Editing a nanobody against Arabidopsis ATR3

The target is NADPH-dependent diflavin oxidoreductase 1 (ATR3) from Arabidopsis thaliana.

Target sequence: KPDCFLKMTRNEVLTKAESTKDVRHFEFQFVSSTIEYEVGDVVELLPSQNSSVVDAFIERCGLDPESFITVGPRETENSSFSEEMITQIPIKLKTFVELTMDVTSASPRRYFFEIMSFYATAEHEKERLQYFASPEGRDDLYNYNQKERRSILEVLEDFPSVQIPFDWLVQLVPPLKPRAFSISSSPLAHPAAVHLTVSIVSWITPYKRTRKGLCSSWLASLAPEQEVNIPVWFHKGSLPAPSQSLP

Starting nanobody, numbered sequentially: QVQLQESGGGLVQPGGSLRLSCAASGFTFEDYAMHWVRQAPGEGREWVSDISSSGGRTYYADSVKGRFTIARDNVKNTLYLLMDSLKSDDTAVYYCAKEGDSSDSPYGFDSWGQGTQVTVSS

Co-folded model of the target and the binder:
């Protein structure tokens, strides 16, 4: 599904030690196959989630990380198939969560709180979740959840009596999405290489919690000697039309 | 396909007022918080204001607090920024942005518009 894989070959801090910003120069090389690109094109990288947080999510939900699950047909498979689809090869639950479910950076939607209320066994938790899901509680939910950028795991920890079945979790937890970066290298100067200039995102929420951008902080944590193959997709840049679609 | 169209910018004298609008389509507008973000010449993007999906909670950057008012009309799928007591420092392109599900930034955007230019000069 990815266009190819990249491996990091350089991680260099560009900002001075006294700066409040952390900007990095990253260099990558292609693994096995190469993709032709141009200066100004965009690469999307699928970030790796912190394994201990994924483990904590799985444990909190009462799931077995070593169990095998089968992923059903995707919505696109319903468009023209004449026979029943053969289910994909079973995969470990932990692998599925790590690759597809954003349990580390995404905040749950309002509907997640409604479903949690059905699975809460402590009365005070059920009442609070019902309030959050109600029209009267929408503003308090916004402050609790979205302004604080609480993760799925953090919300589940606040409501310990809630036990949601895995098939609901798959539907409700936002998918882990690749993140896009403008390519700063020229393939003429650096054949078979991709360079990125990335600001490492960190901020403080209104209630003084420190948050970090998932992909940027993950990239900053990688060492060039590590053998981490990063799944990537390439897209044409918006040149020569300076499109508002590029941040 | 989310579409956000800003309008209402222009040239104004210091102390003047403007009302920005953002027409939204391609999503259920009333389900999402919305933001205004601006970018002055030669600078990075600066968050200006946000409003909860119902409109009941509003937040402002210190630089605009007391002068700007964010509002939304969930019937017309329109976001507004009412700007009073404008200063030269308010000169920027103003963008309307939709809250997303996941974010690598404090604002949580997954879509924004093309922007509208506000210029404050004597």
């Amino acid at each position: 599904k990815p266009d190819c894989f990249l491996k990091m070959t350089r991680n260099e801090v560009l900002t001075k030690a006294e700066s409040t910003k952390d900007v990095r120069h990253f260099e990558f090389q292609f693994v096995s196959s190469t993709i032709e690109y141009e200066v100004g094109d965009v690469v999307e990288l699928l970030p790796s989630q912190n394994s201990s947080v994924v483990d904590a999510f799985i444990e909190r939900c009462g799931l077995d990380p070593e169990s095998f699950i089968t992923v059903g047909p995707r919505e696109t498979e319903n468009s023209s198939f004449s026979e029943e689809m053969i289910t994909q090869i079973p995969i470990k639950l932990k692998t599925f969560v790590e690759l597809t479910m954003d349990v580390t950076s995404a905040s749950p939607r309002r509907y997640f709180f409604e479903i949690m209320s059905f699975y809460a066994t402590a009365e005070h938790e059920k009442e609070r979740l019902q309030y959050f899901a109600s029209p009267e509680g929408r503003d308090d939910l916004y402050n609790y959840n979205q302004k604080e950028r609480r993760s799925i795991l953090e919300v589940l920890e606040d409501f310990p009596s809630v036990q949601i079945p895995f098939d609901w979790l798959v539907q409700l937890v936002p998918p882990l999405k690749p993140r896009a970066f403008s390519i700063s290298s020229s393939p003429l100067a650096h054949p078979a290489a991709v360079h990125l200039t990335v600001s490492i995102v960190s901020w403080i929420t209104p209630y003084k919690r420190t948050r970090k951008g998932l992909c940027s902080s993950w990239l900053a944590s990688l060492a060039p000697e590590q053998e981490v193959n990063i799944p990537v997709w390439f897209h044409k840049g918006s040149l020569p039309a300076p499109s508002q679609s590029l941040p | 396909q989310v579409q956000l169209q800003e309008s209402g910018g222009g040239l104004v004298q210091p102390g003047g007022s403007l009302r920005l609008s953002c027409a939204a389509s391609g999503f259920t507008f009333e389900d999402y918080a919305m933001h205004w973000v601006r970018q002055a010449p030669g600078e990075g993007r600066e968050w200006v204001s946000d409003i909860s999906s119902s409109g009941g909670r509003t937040y402002y950057a210190d630089s605009v607090k007391g002068r700007f008012t964010i509002a939304r009309d969930n019937v017309k799928n329109t976001l507004y920024l009412l700007m009073d007591s404008l200063k030269s420092d308010d000169t920027a392109v103003y963008y309307c942005a939709k809250e997303g599900d996941s974010s690598d930034s404090p604002y949580g955007f997954d879509s924004w518009g093309q922007g509208t230019q506000v210029t404050v000069s004597s």

All structures and effects described here come from computational prediction, and real binding may differ.

The first variant, D50→Y + S52→L in CDR2 with E99→G in CDR3, is expected to be a weaker binder. It removes side chains that hydrogen-bond to target Y142, D139 and Q146, along with D50's salt bridge to target K147. The variant cannot be placed reliably, so its contacts are unknown. The starting design remains the parent, meaning the best so far.

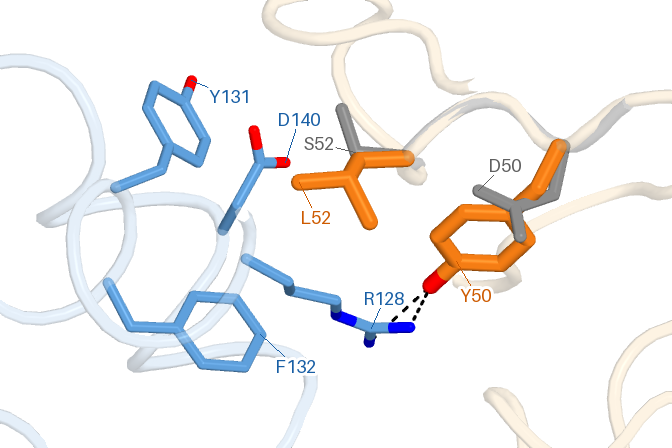
S52→L and D50→Y, with the parent superimposed, showing old side chains in gray, new ones in orange and target R128, Y131, F132 and D140 in blue. Dashes in these pictures mark polar contacts in a single prediction; the text counts only contacts that most of the models share.

S53→Y + G100→A + S102→Y + S103→W gives a large predicted gain and becomes the parent. In CDR2, Y53 lies against target R138 and Y142. In CDR3, A100's backbone bonds to target R109, Y102 reaches beyond target A106 to D102, P174, P175 and K177, and W103 turns a glancing contact into broad packing around target S105 and R149. The aromatics plausibly fill space the serines left empty, but the binder also repositions, and no single edit can take the credit.

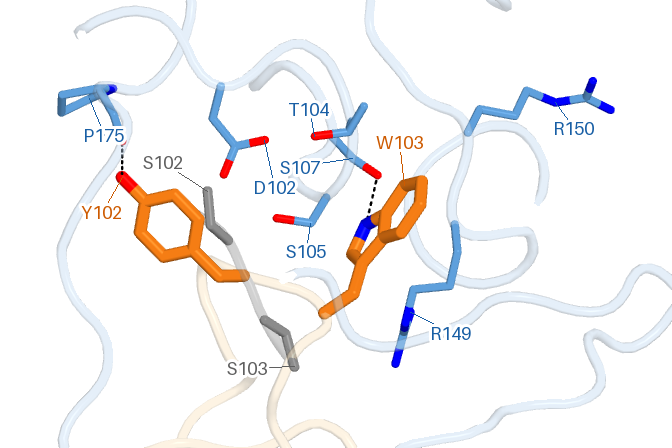
S103→W and S102→Y with target D102, T104, S105, S107, R149, R150 and P175.

With S52→Y + E99→Y, predicted binding is essentially unchanged, and the parent stays. Y52 hydrogen-bonds to target N143 and K147 instead of D139, while Y99 trades a salt bridge with target R109 for wider packing. Binder D50 also loses its salt bridge, so gains and losses may cancel.

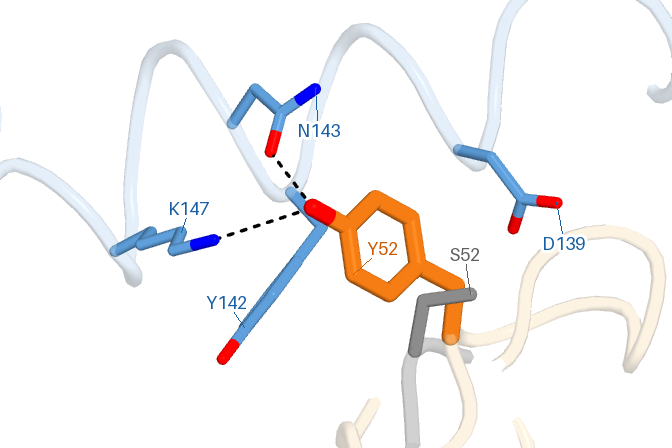
S52→Y with target D139, Y142, N143 and K147.

Y53→W + A100→G brings a slight predicted loss and is dropped. The tryptophan keeps target Y142 but leaves R138 and D139 for L141 and Q146, and G100 lacks the backbone bond to target R109. Either change could be responsible.

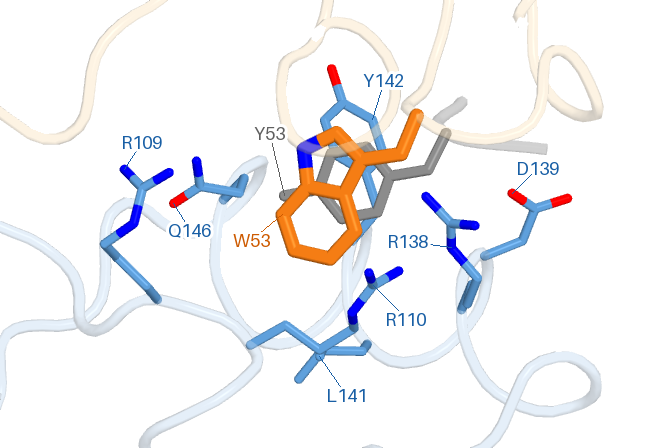
Y53→W with target R138, D139, L141, Y142 and Q146.

D31→E + A100→G is predicted to be helpful and is carried forward. In CDR1, E31 keeps the salt bridge to target R110 but loses the one to R138. G100 again gives up its bond, while binder D101 gains a backbone hydrogen bond with target S107 and packing against R109. Better seating of CDR3 may outweigh the losses.

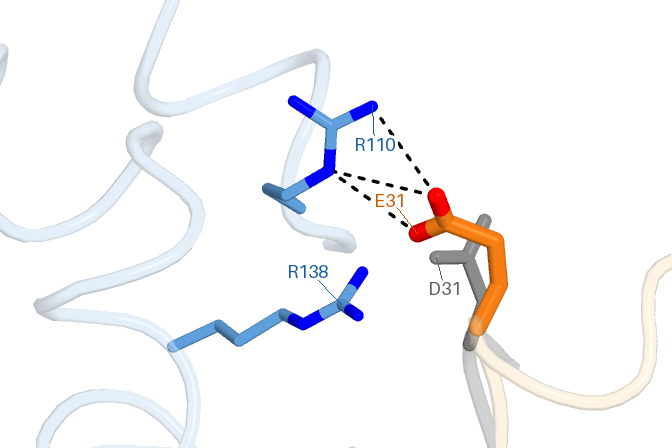
D31→E with target R110 and R138.

E31→D + S54→Y leaves predicted binding about the same and is not kept. D31 pairs with target R138 instead of R110. In CDR2, Y54 retains the backbone bond to target D139 and adds contact with R138, apparently without net benefit.

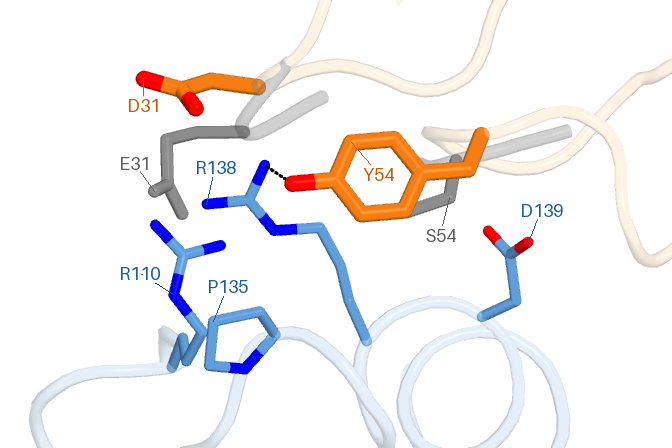
S54→Y and E31→D with target R110, P135, R138 and D139.

For E31→D + F109→M + S111→V, predicted binding is probably reduced, so the parent stands. Here D31 loses target R110 and only grazes R138. In CDR3, M109 gives up the phenylalanine's contact with target L246, and position 111 has no lasting contact either way.

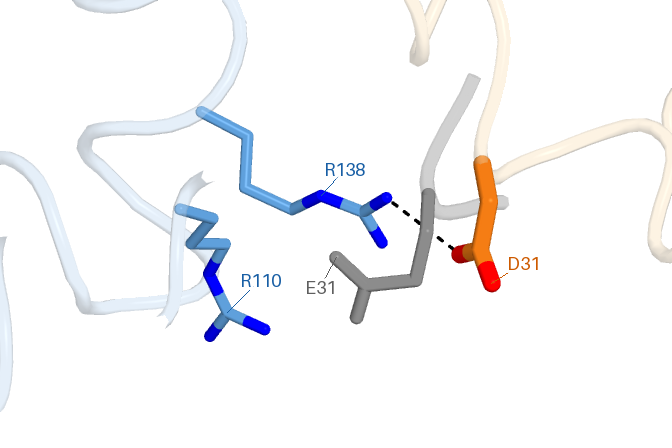
E31→D with target R110 and R138.

E31→D + K98→R + S105→T is predicted to be harmless but no improvement, and is set aside. D31 exchanges target R110 for a salt bridge to R138 and a backbone bond to R109, perhaps an even trade. Neither edited CDR3 residue engages the target consistently.

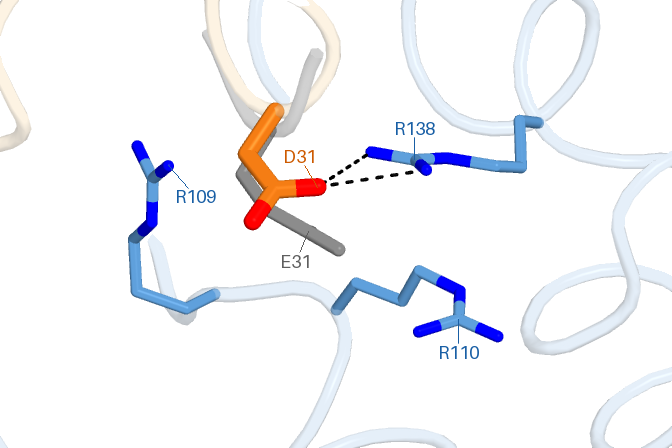
E31→D with target R109, R110 and R138.

E31→Y alone is predicted to be harmful and is discarded. The salt bridge to target R110 disappears, and the ring only brushes R138. This isolated edit suggests that an acid suits these arginines better than aromatic bulk does.

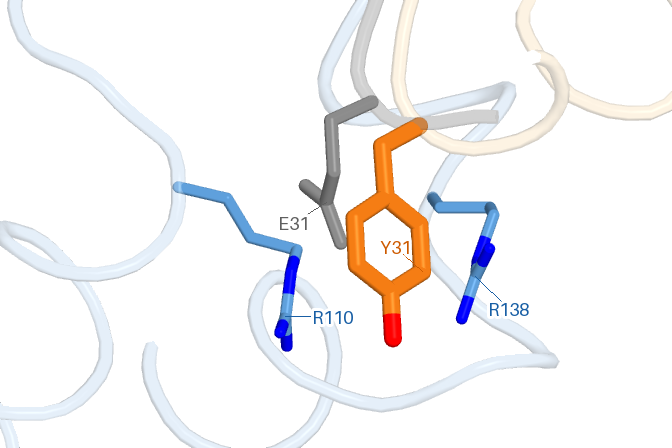
E31→Y with target R110 and R138.

E31→D + G108→D yields a slight predicted gain and becomes the parent. This time D31 holds on to target R110. D108, in CDR3, finds no stable partner on the target, but binder W103 and P106 gain contacts with target R211 and W203, respectively. An indirect effect on loop shape is possible.

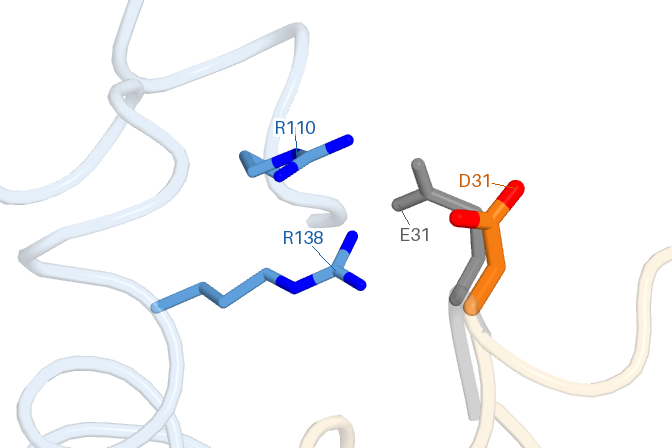
E31→D with target R110 and R138.

S52→R + S54→Q + D104→M is expected to be a much weaker binder and is dropped. In the parent, both serines hydrogen-bond to target D139, and D104 in CDR3 forms a salt bridge with target R179. Crowding in CDR2 or loss of that charge pair could matter, but there is no dependable model of this complex to check.

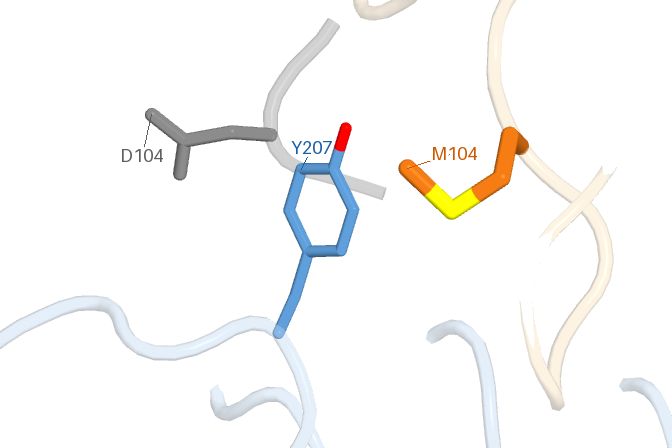
D104→M with target Y207, the parent superimposed on the variant.

A33→W + S54→K + R57→N causes a large predicted loss, leaving the parent in place. W33 in CDR1 contacts target D139 and Y142, while binder S52 and D50 lose their hydrogen bonds to those residues. K54 disengages, and N57 in CDR2 replaces a salt bridge to target D140 with a hydrogen bond to D139. Together, the edits seem to disrupt a closely fitted polar network.

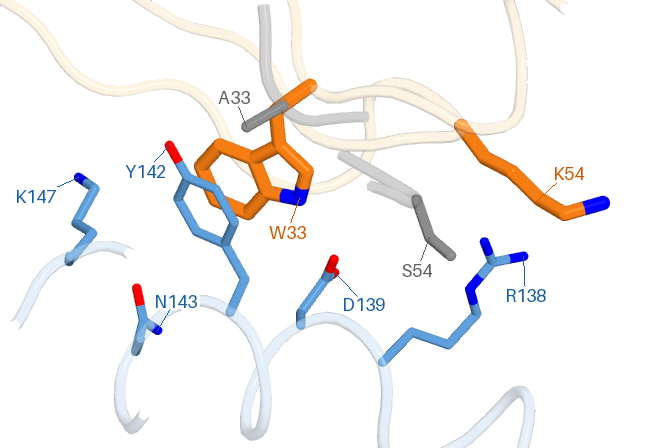
A33→W and S54→K with target R138, D139, Y142, N143 and K147.

With K98→R + D101→N + S105→E, all in CDR3, predicted binding is improved, and this becomes the parent. N101 gives up the salt bridge to target R109 but still rests against it, and adds packing and another hydrogen bond at target S107. Unlike a carboxylate, its amide can donate a hydrogen bond to the target's backbone, which may help. R98 and E105 make little or no contact, though indirect contributions cannot be excluded.

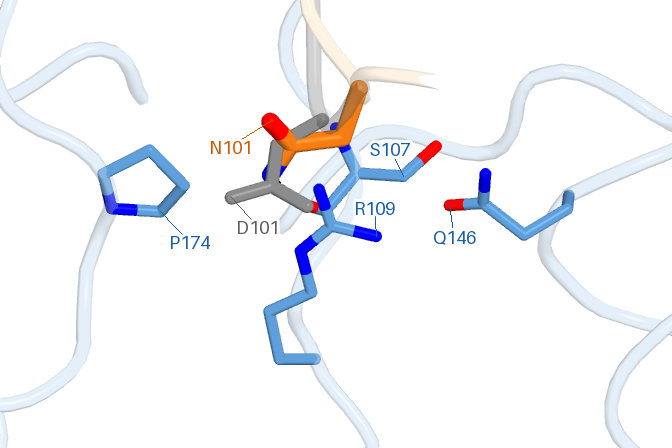
D101→N with target S107, R109, Q146 and P174.

D104→M by itself is predicted to be very harmful and is not kept. Methionine finds contacts with target S105, A106, R149 and W203, but the salt bridge to R179 is gone. The binder settles differently, and its D31 loses target R110. The aspartate therefore looks like an anchor that extra hydrophobic contact does not replace.

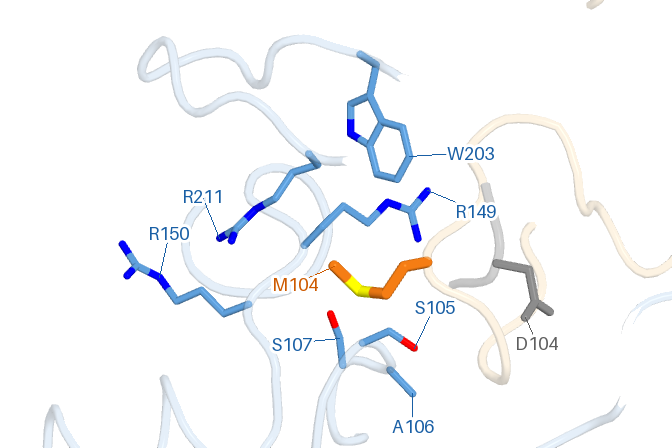
D104→M with target S105, A106, R149 and W203, the parent superimposed on the variant.

The best design overall carries S53→Y + K98→R + D101→N + S102→Y + S103→W + S105→E + G108→D, with positions 31 and 100 back at their original residues. It is expected to be a much stronger binder than the start.

Final sequence: QVQLQESGGGLVQPGGSLRLSCAASGFTFEDYAMHWVRQAPGEGREWVSDISYSGGRTYYADSVKGRFTIARDNVKNTLYLLMDSLKSDDTAVYYCAREGNYWDEPYDFDSWGQGTQVTVSS

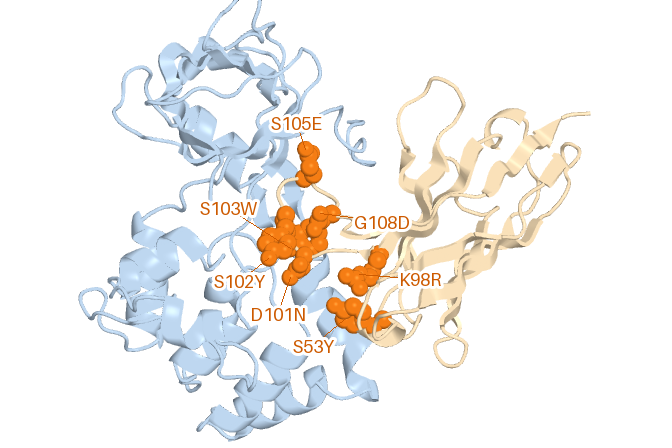
The final complex, with the target pale blue, the binder pale orange and side chains that differ from the start as orange spheres.

Against this target, the predictions favor acids at binder positions 104, facing target R179, and 31, facing target R110 and R138. These have the clearest support, and either D or E can serve at 31. On evidence from combined edits, they also favor aromatics at 53, 102 and 103, covering the target around Y142, P174 and R149, and an asparagine at 101 beside target S107.

The predictions further favor keeping binder A33 small and preserving the polar set D50, S52, S54 and R57 against the target helix spanning D139 to K147. Tyrosine is tolerated at 52 or 54 in the combinations tried, so size alone is not the problem there. What they disfavor is replacing either anchoring acid with a bulky neutral residue, or rewriting several residues around that helix in ways that remove its hydrogen bonds and salt bridges without compensation.